The binder covers a surface of strands, helices and loops on a putative ComF family amidophosphoribosyltransferase from Aliarcobacter, where exposed aromatic rings lie among many lysines and arginines.

Target sequence: MEQFIKGNWTAGWTMDLHTVSCSKNSDGSFDTVRSEIGELVYKLKYQQDNTTITNLSNMVATFMKSRRIFNYIDAIIPVPPSKDRSLQPVTAIALEAGKLVGKKVDTNYIKKLKSTSEVKNIQNPDDRAKILKNAFGVIDNRYEGKNVLLFDDLYRSGTTLKELTNVLYKYGNVKNVYIITMTKTRVNR

Starting design, a two-helix minibinder of 64 residues: ELLREIRQFFKSMFEKFKREFKQLLKHLKKKNDSGKEKLDIVEDFFEDFEYEFEDDFQLMLEQQ

Here is the predicted structure of the unmutated complex.
């Protein structure tokens, strides 16, 4: 089930929760079930199942088009990856979904000014925000007065999305920032 | 009792972790990626498992 995600952005959504259920078997053991999107993302990230890119991109494209604000979006901006990799899942899905819906995908607009790879090891949200402050910039004013859509795979605390949104407003002079993530954790962080 | 439920949950999650981690290692052996990239993927797997564990634990408690 889709959910609204609140932050400093104009509006934001997640397409589904990452997990659906935890059920007890007759022998006392527990089974857990990921959502359909959660399972596809898991397969892409940890089973090298690149065929999930097409499925996820179609689902993302359908979800984007269903948003009432979609026709006003000037560009899709995938959240920059924190680590170098041969395959960048968020970028790959954004590029294909953007092609399917006929929207510009800009993978070069946001630049990383310092490393962000250690943020995930920090439990305190305020400490995470301090490390992320000034971690990002924009290359120019191409989206001044325009509407952009940030895209990411998983919403947890929203710390990176909040900082990117701040950078887009303050330094990009963007009119509206919208957020879509494929999944969200159940526990709020 | 609730403590017995929690023990069974931990056992189940540990078995899930072992199964999924073994599967990940199989896939990483087939890749030509650098040792650094493979380590980064393992670290991401641990982080994702921690978040899933927390969500699954909350679900277990809500169903009690």
């Amino acid at each position: 089930m889709e959910q609204f995600i609140k932050g400093n952005w104009t509006a934001g959504w997640t397409m589904d929760l990452h997990t659906v259920s935890c059920s007890k078997n007759s022998d006392g053991s527990f089974d857990t079930v990921r959502s359909e999107i959660g399972e596809l993302v898991y397969k892409l990230k940890y089973q090298q199942d690149n065929t999930t890119i097409t499925n996820l991109s179609n689902m993302v494209a359908t979800f984007m088009k269903s948003r009432r604000i979609f026709n006003y979006i000037d560009a899709i901006i995938p959240v920059p990856p924190s680590k170098d990799r041969s395959l960048q899942p968020v970028t790959a899905i954004a590029l294909e979904a953007g092609k399917l819906v006929g929207k510009k995908v800009d993978t070069n607009y946001i630049k990383k000014l310092k490393s962000t790879s250690e943020v995930k090891n920090i439990q305190n949200p305020d400490d995470r925000a301090k490390i992320l402050k000034n971690a990002f910039g924009v290359i120019d004013n191409r989206y001044e007065g325009k509407n952009v859509l940030l895209f990411d795979d998983l919403y947890r605390s929203g710390t990176t999305l909040k900082e990117l949104t701040n950078v887009l407003y303050k330094y990009g002079n963007v009119k509206n920032v919208y957020i879509i993530t494929m999944t969200k954790t159940r526990v709020n962080r | 009792e609730l403590l017995r439920e929690i023990r069974q949950f931990f056992k189940s999650m540990f078995e899930k972790f072992k199964r999924e981690f073994k599967q990940l290692l199989k896939h990483l052996k087939k890749k030509n990626d650098s040792g650094k990239e493979k380590l980064d993927i393992v670290e991401d797997f641990f982080e994702d498992f921690e978040y899933e564990f927390e969500d699954d634990f909350q679900l277990m408690l809500e169903q009690q």

All structures here are modelled, so every effect on binding is a prediction rather than a measurement. Each candidate is made from the running best, and its mutations are carried forward only where stated.

## Candidate 1

Carrying L59->I, the binder is predicted to be essentially unchanged in binding from the starting design. Both isomers rest against target S21, C22 and R186 from helix 2, and isoleucine also reaches T19, suggesting that either shape fits.

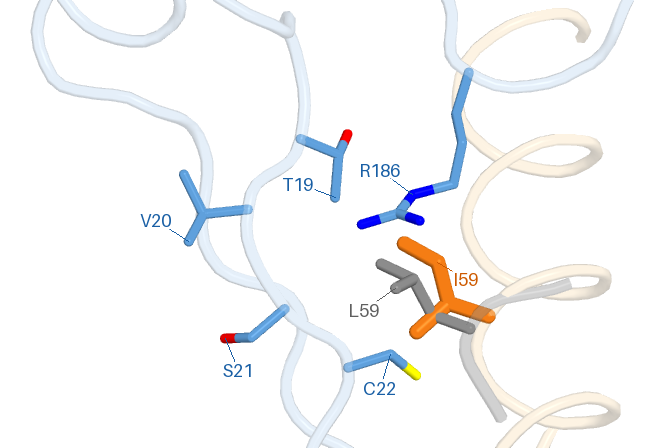
L59->I beside target T19, S21, C22 and R186, with the old side chain gray, the new orange and target residues blue. In every panel, a dashed line is a polar contact in that particular model; the description keeps to bonds found in a majority of the models.

## Candidate 2

The predicted affinity of the F9->V/Q23->K/E47->N variant comes out behind the running best. Valine loses target C22, lysine drops the hydrogen bond to target Q47, and asparagine trades a salt bridge with target R156 for a hydrogen bond to N121. Any of these could contribute.

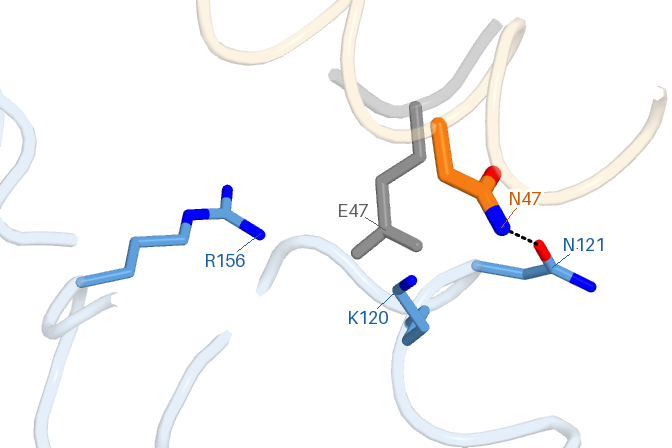
E47->N with target K120, N121 and R156.

## Candidate 3

If we introduce E5->N/Y51->D/L59->I, we can expect tighter binding, and all three mutations are carried forward. Where tyrosine hydrogen-bonds to target R156, aspartate forms salt bridges with both R156 and R189. Asparagine exchanges a salt bridge to target K24 for a hydrogen bond and meets F30, while isoleucine keeps leucine's partners. Pairing with the arginines is a plausible cause, though no candidate isolates it.

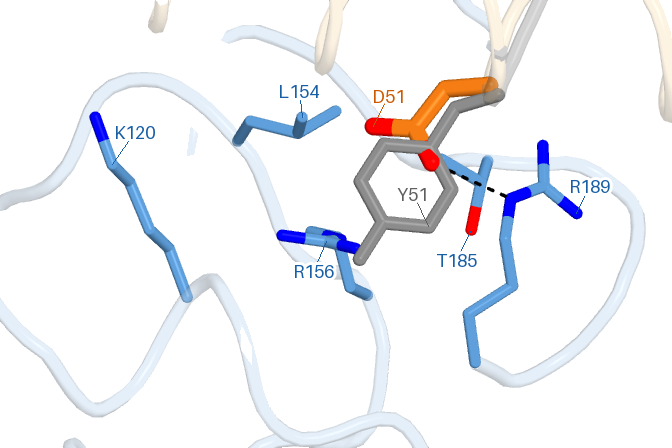
Y51->D with target R156, T185 and R189.

## Candidate 4

Carrying Q58->E, the binder is greatly impaired in predicted binding. The helix 2 glutamine lies against target V187, whereas the variant cannot be placed reliably. A charge may be unwelcome beside that nonpolar side chain.

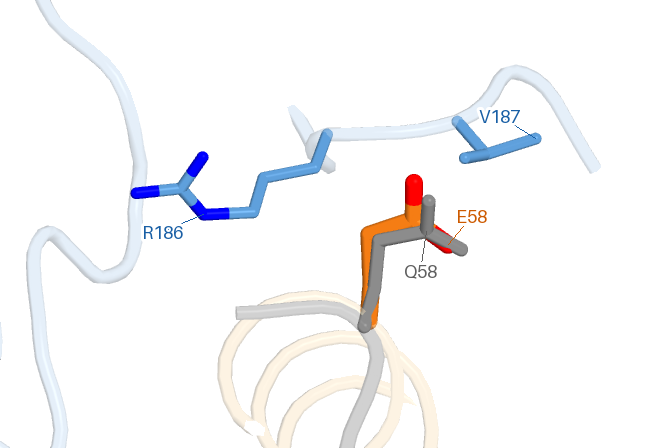
Q58->E with target R186 and V187.

## Candidate 5

The computed affinity of F9->Y/K16->T/Q58->F falls far behind the running best. The original residues touch target C22 and F30, T32, and V187, respectively. Without a dependable model of the new complex, the loss cannot be assigned to one mutation.

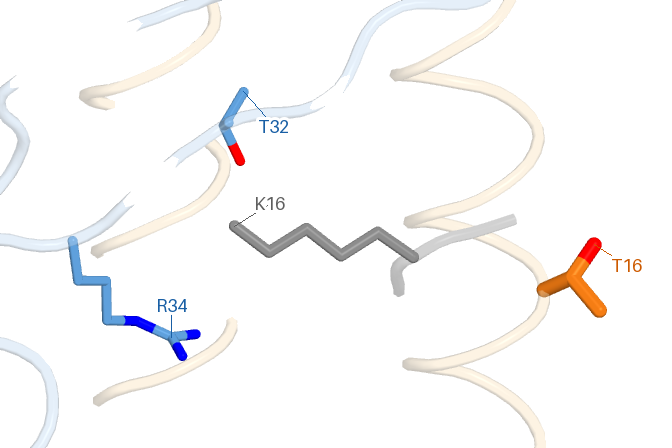
K16->T near target T32 and R34, with the variant laid onto the earlier design's pose.

## Candidate 6

If we introduce D44->F, the prediction is much looser binding. This helix 2 aspartate forms salt bridges with target K83 and R85, and the variant has no convincing placement. A bulky, uncharged ring probably suits this basic patch poorly.

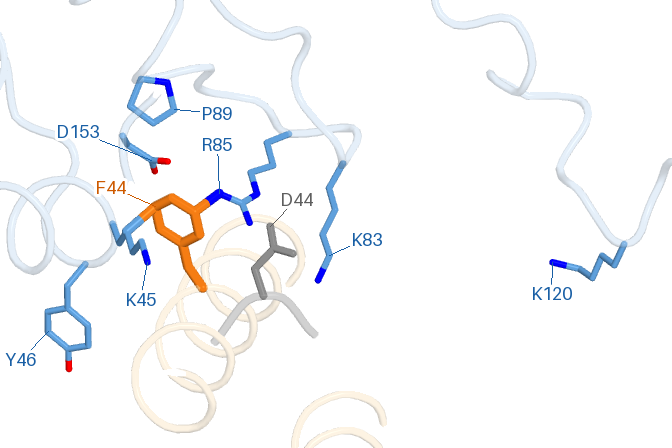
D44->F with target Y46, K83, R85 and K120.

## Candidate 7

With F45->L, the binder is predicted to be severely impaired relative to the running best. Phenylalanine on helix 2 nestles against target Y42 and Y46. Leucine may lack the reach to cover both rings, although the variant's docking is too uncertain to confirm this.

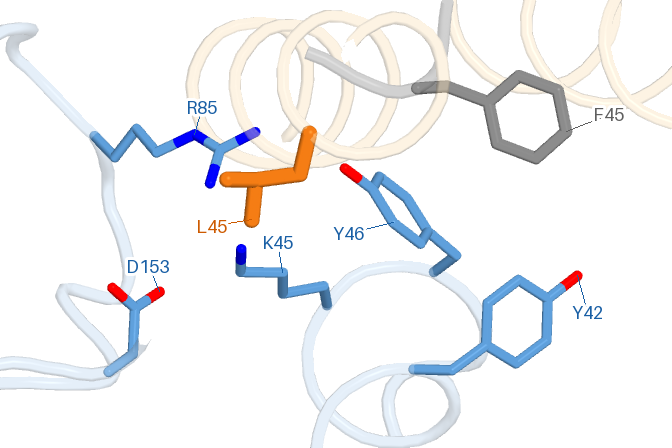
F45->L near target Y42 and Y46, superimposed on the earlier design's pose.

## Candidate 8

The modelled affinity of D55->Q comes out behind the running best. Aspartate hydrogen-bonds to the backbone of target R186 and V187 and pairs with R189. Glutamine gains a bond to target T19 but loses V187 and R189, suggesting that this loop prefers a short acid.

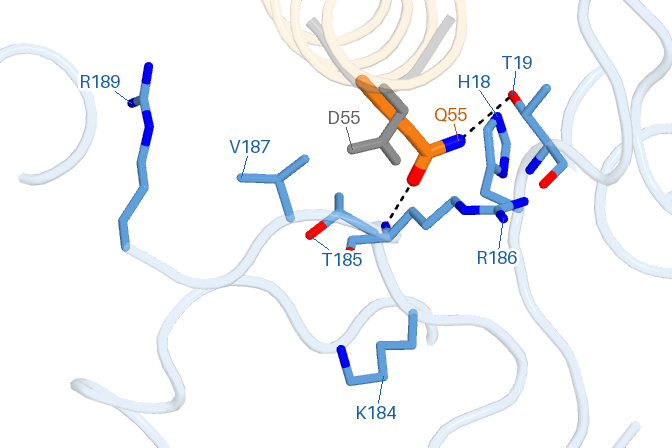
D55->Q with target T19, R186, V187 and R189.

## Candidate 9

Introducing E50->S is expected to loosen binding greatly. The helix 2 glutamate only grazes target Q123, yet the variant finds no reliable docking. The contacts do not explain this result.

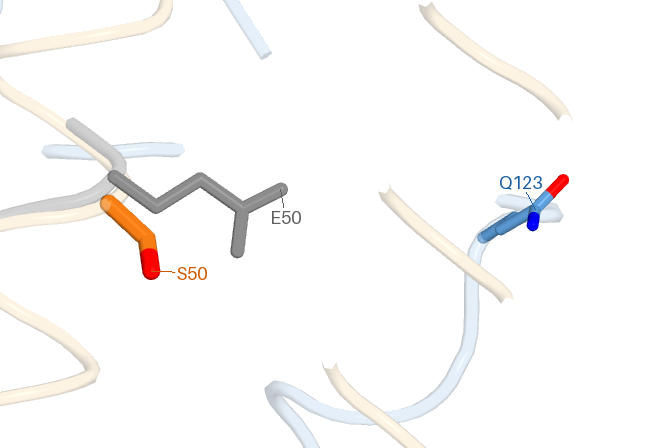
E50->S with target Q123.

## Candidate 10

Carrying E52->H, the binder is heavily impaired in computed binding. Glutamate on helix 2 hydrogen-bonds to target H18 and forms a salt bridge with R34. The variant's position is uncertain, but a largely neutral histidine presumably cannot replace that charge pair.

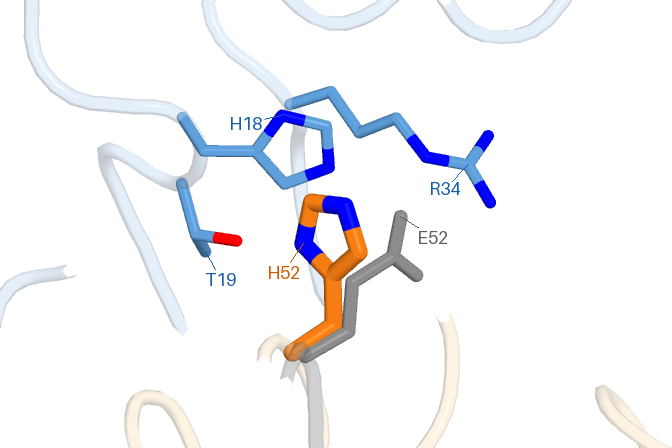
E52->H near target H18, T19 and R34, overlaid on the earlier design's pose.

## Candidate 11

The predicted affinity of F45->Q trails the running best by a wide margin. Glutamine still touches target Y46 but replaces packing against Y42 with a hydrogen bond. Binder N5 and Q8 lose contacts while binder E15 reaches target Q123, suggesting that the binder shifts without its hydrophobic anchor.

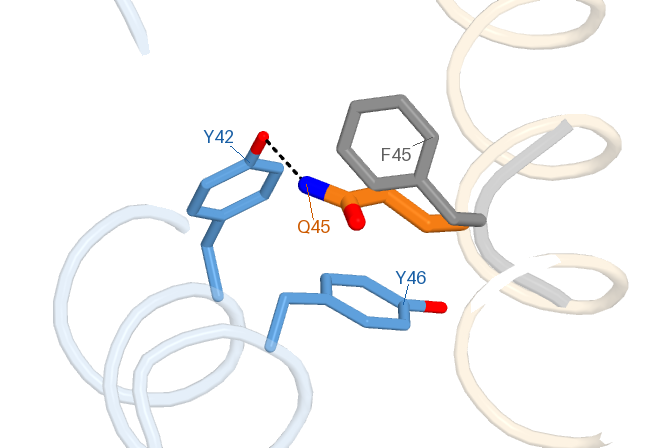
F45->Q with target Y42 and Y46.

## Candidate 12

If we introduce E54->A, we see tighter predicted binding, and the mutation is kept. A salt bridge to target R189 gives way to packing against V187, and binder D33 gains a hydrogen bond to target S86. With binder D51 already serving that arginine, a small nonpolar residue may be more useful than another acid.

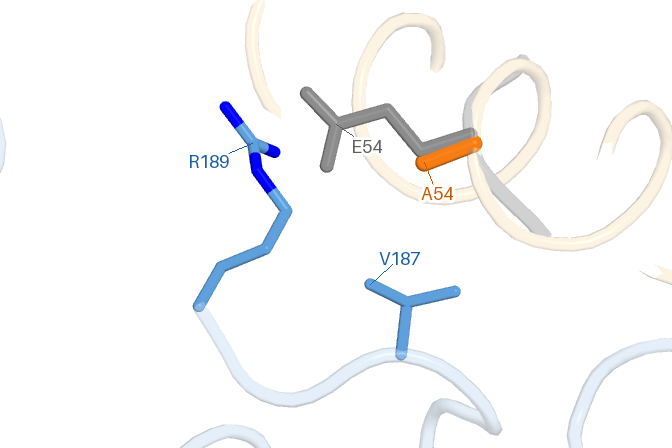
E54->A with target V187 and R189.

## Candidate 13

Carrying E52->L, the binder is predicted to bind far more weakly than the running best. Leucine still touches target H18 but loses both the hydrogen bond to it and the salt bridge to R34. Together with the histidine result, this points to a need for the carboxylate.

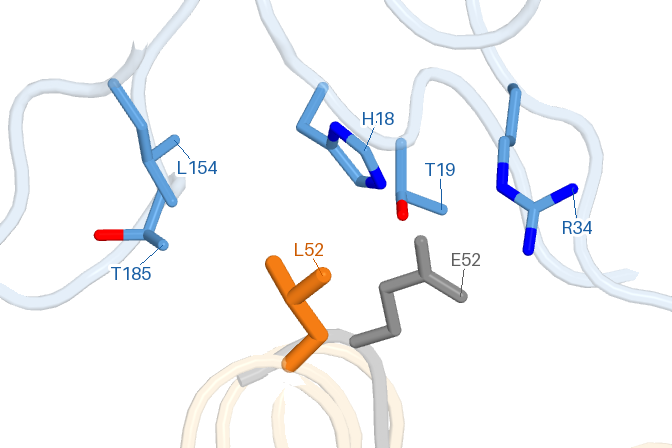
E52->L with target H18 and R34.

## Candidate 14

The computed affinity of L28->A/D44->E/F45->M comes out about even with the running best. Binder position 28 remains marginal. Glutamate keeps the salt bridge to target R85 and trades those to K83 and K120 for K45, while methionine touches both target Y42 and Y46. Preserving charge and hydrophobic reach may suffice, although the mutations could also offset one another.

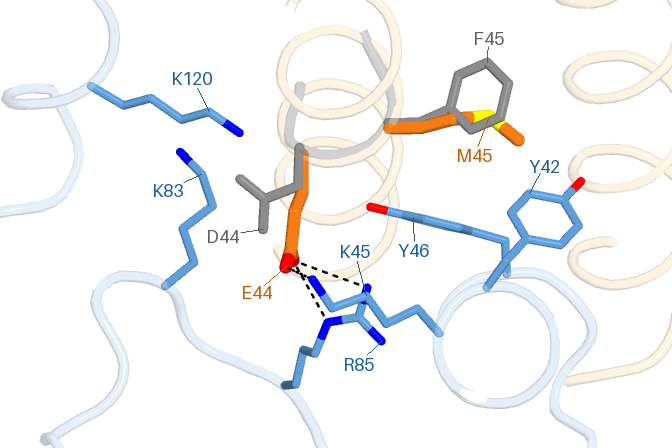
D44->E/F45->M with target Y42, K45, Y46, K83 and R85.

## Candidate 15

If we introduce F9->I, much looser binding is expected. Phenylalanine on helix 1 spans target C22 and F30, whereas isoleucine, like valine earlier, reaches only F30. The smaller, branched side chains seem unable to cover this strand surface.

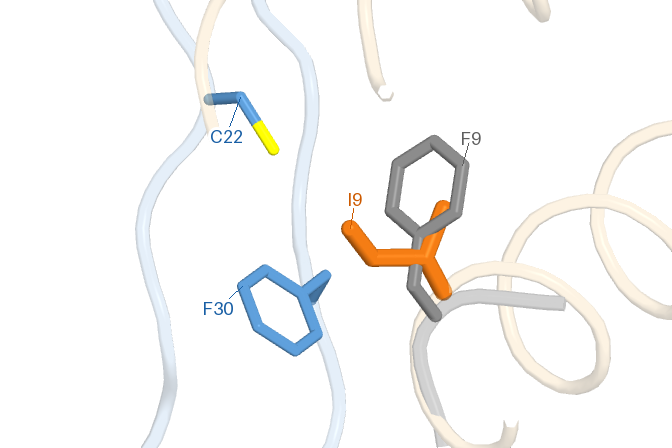
F9->I with target C22 and F30.

## Candidate 16

With E1->R/Q8->E/L24->I, the binder is about unchanged in modelled binding. Arginine forfeits the terminal salt bridge to target K24, but glutamate still lies against target G28 and F30, and isoleucine against Y46. That preserved packing may explain the tolerance.

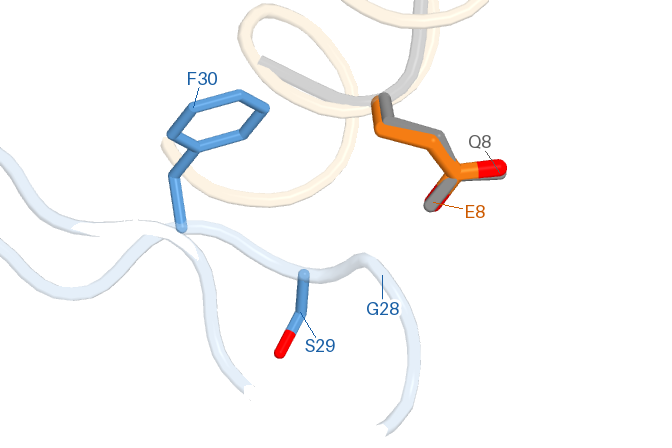
Q8->E with target G28, S29 and F30.

## Candidate 17

The predicted affinity of L24->K falls behind the running best. The helix 1 lysine retains contact with target Y46 and adds a hydrogen bond to the backbone of K45. However, binder I41 and D44 each lose an interaction with that tyrosine, so the charge may disturb the surrounding packing.

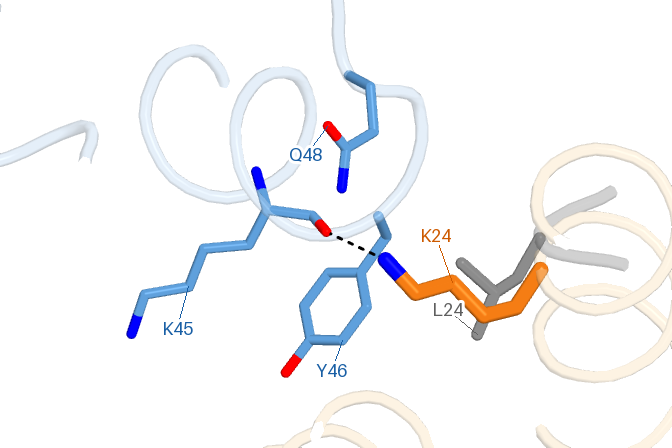
L24->K with target K45, Y46 and Q48.

## Candidate 18

Introducing D56->G gives tighter predicted binding, and the mutation is retained. Aspartate on helix 2 rests on target T32, which glycine scarcely brushes. Binder M13 now packs against that threonine and binder K16 bonds to its backbone, so removing the side chain may let helix 1 settle closer.

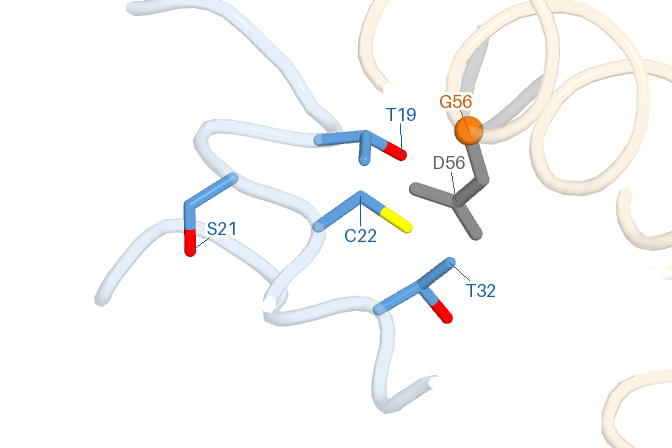
D56->G with target C22 and T32.

## The resulting interface

Candidate 18 is the best design overall. It carries E5->N/Y51->D/E54->A/D56->G/L59->I and is predicted to bind far better than the starting design, through a confidently modelled interface.

Final sequence: ELLRNIRQFFKSMFEKFKREFKQLLKHLKKKNDSGKEKLDIVEDFFEDFEDEFADGFQIMLEQQ

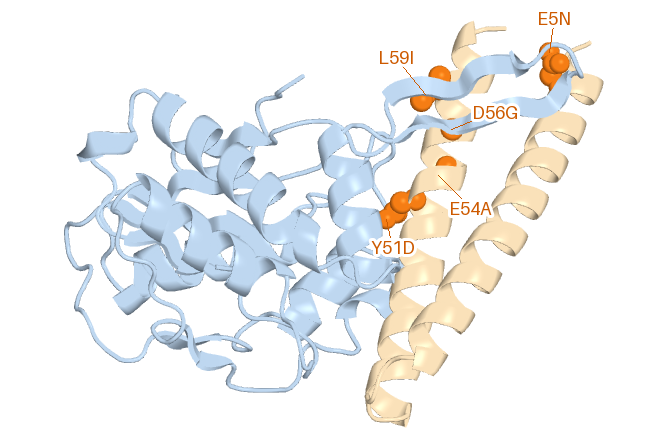
The final complex, with the target pale blue, the binder pale orange and side chains that differ from the start as orange spheres.

The predictions favor a binder whose second helix presents acids to the target's basic residues. Binder D44 meets target K83, R85 and K120; binder D51 meets target R156 and R189; binder E52 meets target H18 and R34; and binder D55 holds the target backbone at R186 and V187. Binder E47 and D48 extend this network, and E50, which finally pairs with target R189, is also worth preserving.

They also favor large hydrophobic anchors on the target's rings: binder F9 across target C22 and F30, and binder F45 across target Y42 and Y46, supported by a nonpolar residue at binder position 24. Methionine at binder position 45 is tolerated in the one combination tried. Small residues are preferred at binder positions 54 and 56, and either leucine or isoleucine serves at 59.

The binder changes to avoid, by these predictions, are removing the acids at 44, 50, 52 or 55, replacing the anchors with smaller branched or polar residues, and placing lysine at 24 or glutamate at 58. Even on this basic surface, negative charge appears to help only where it is well placed.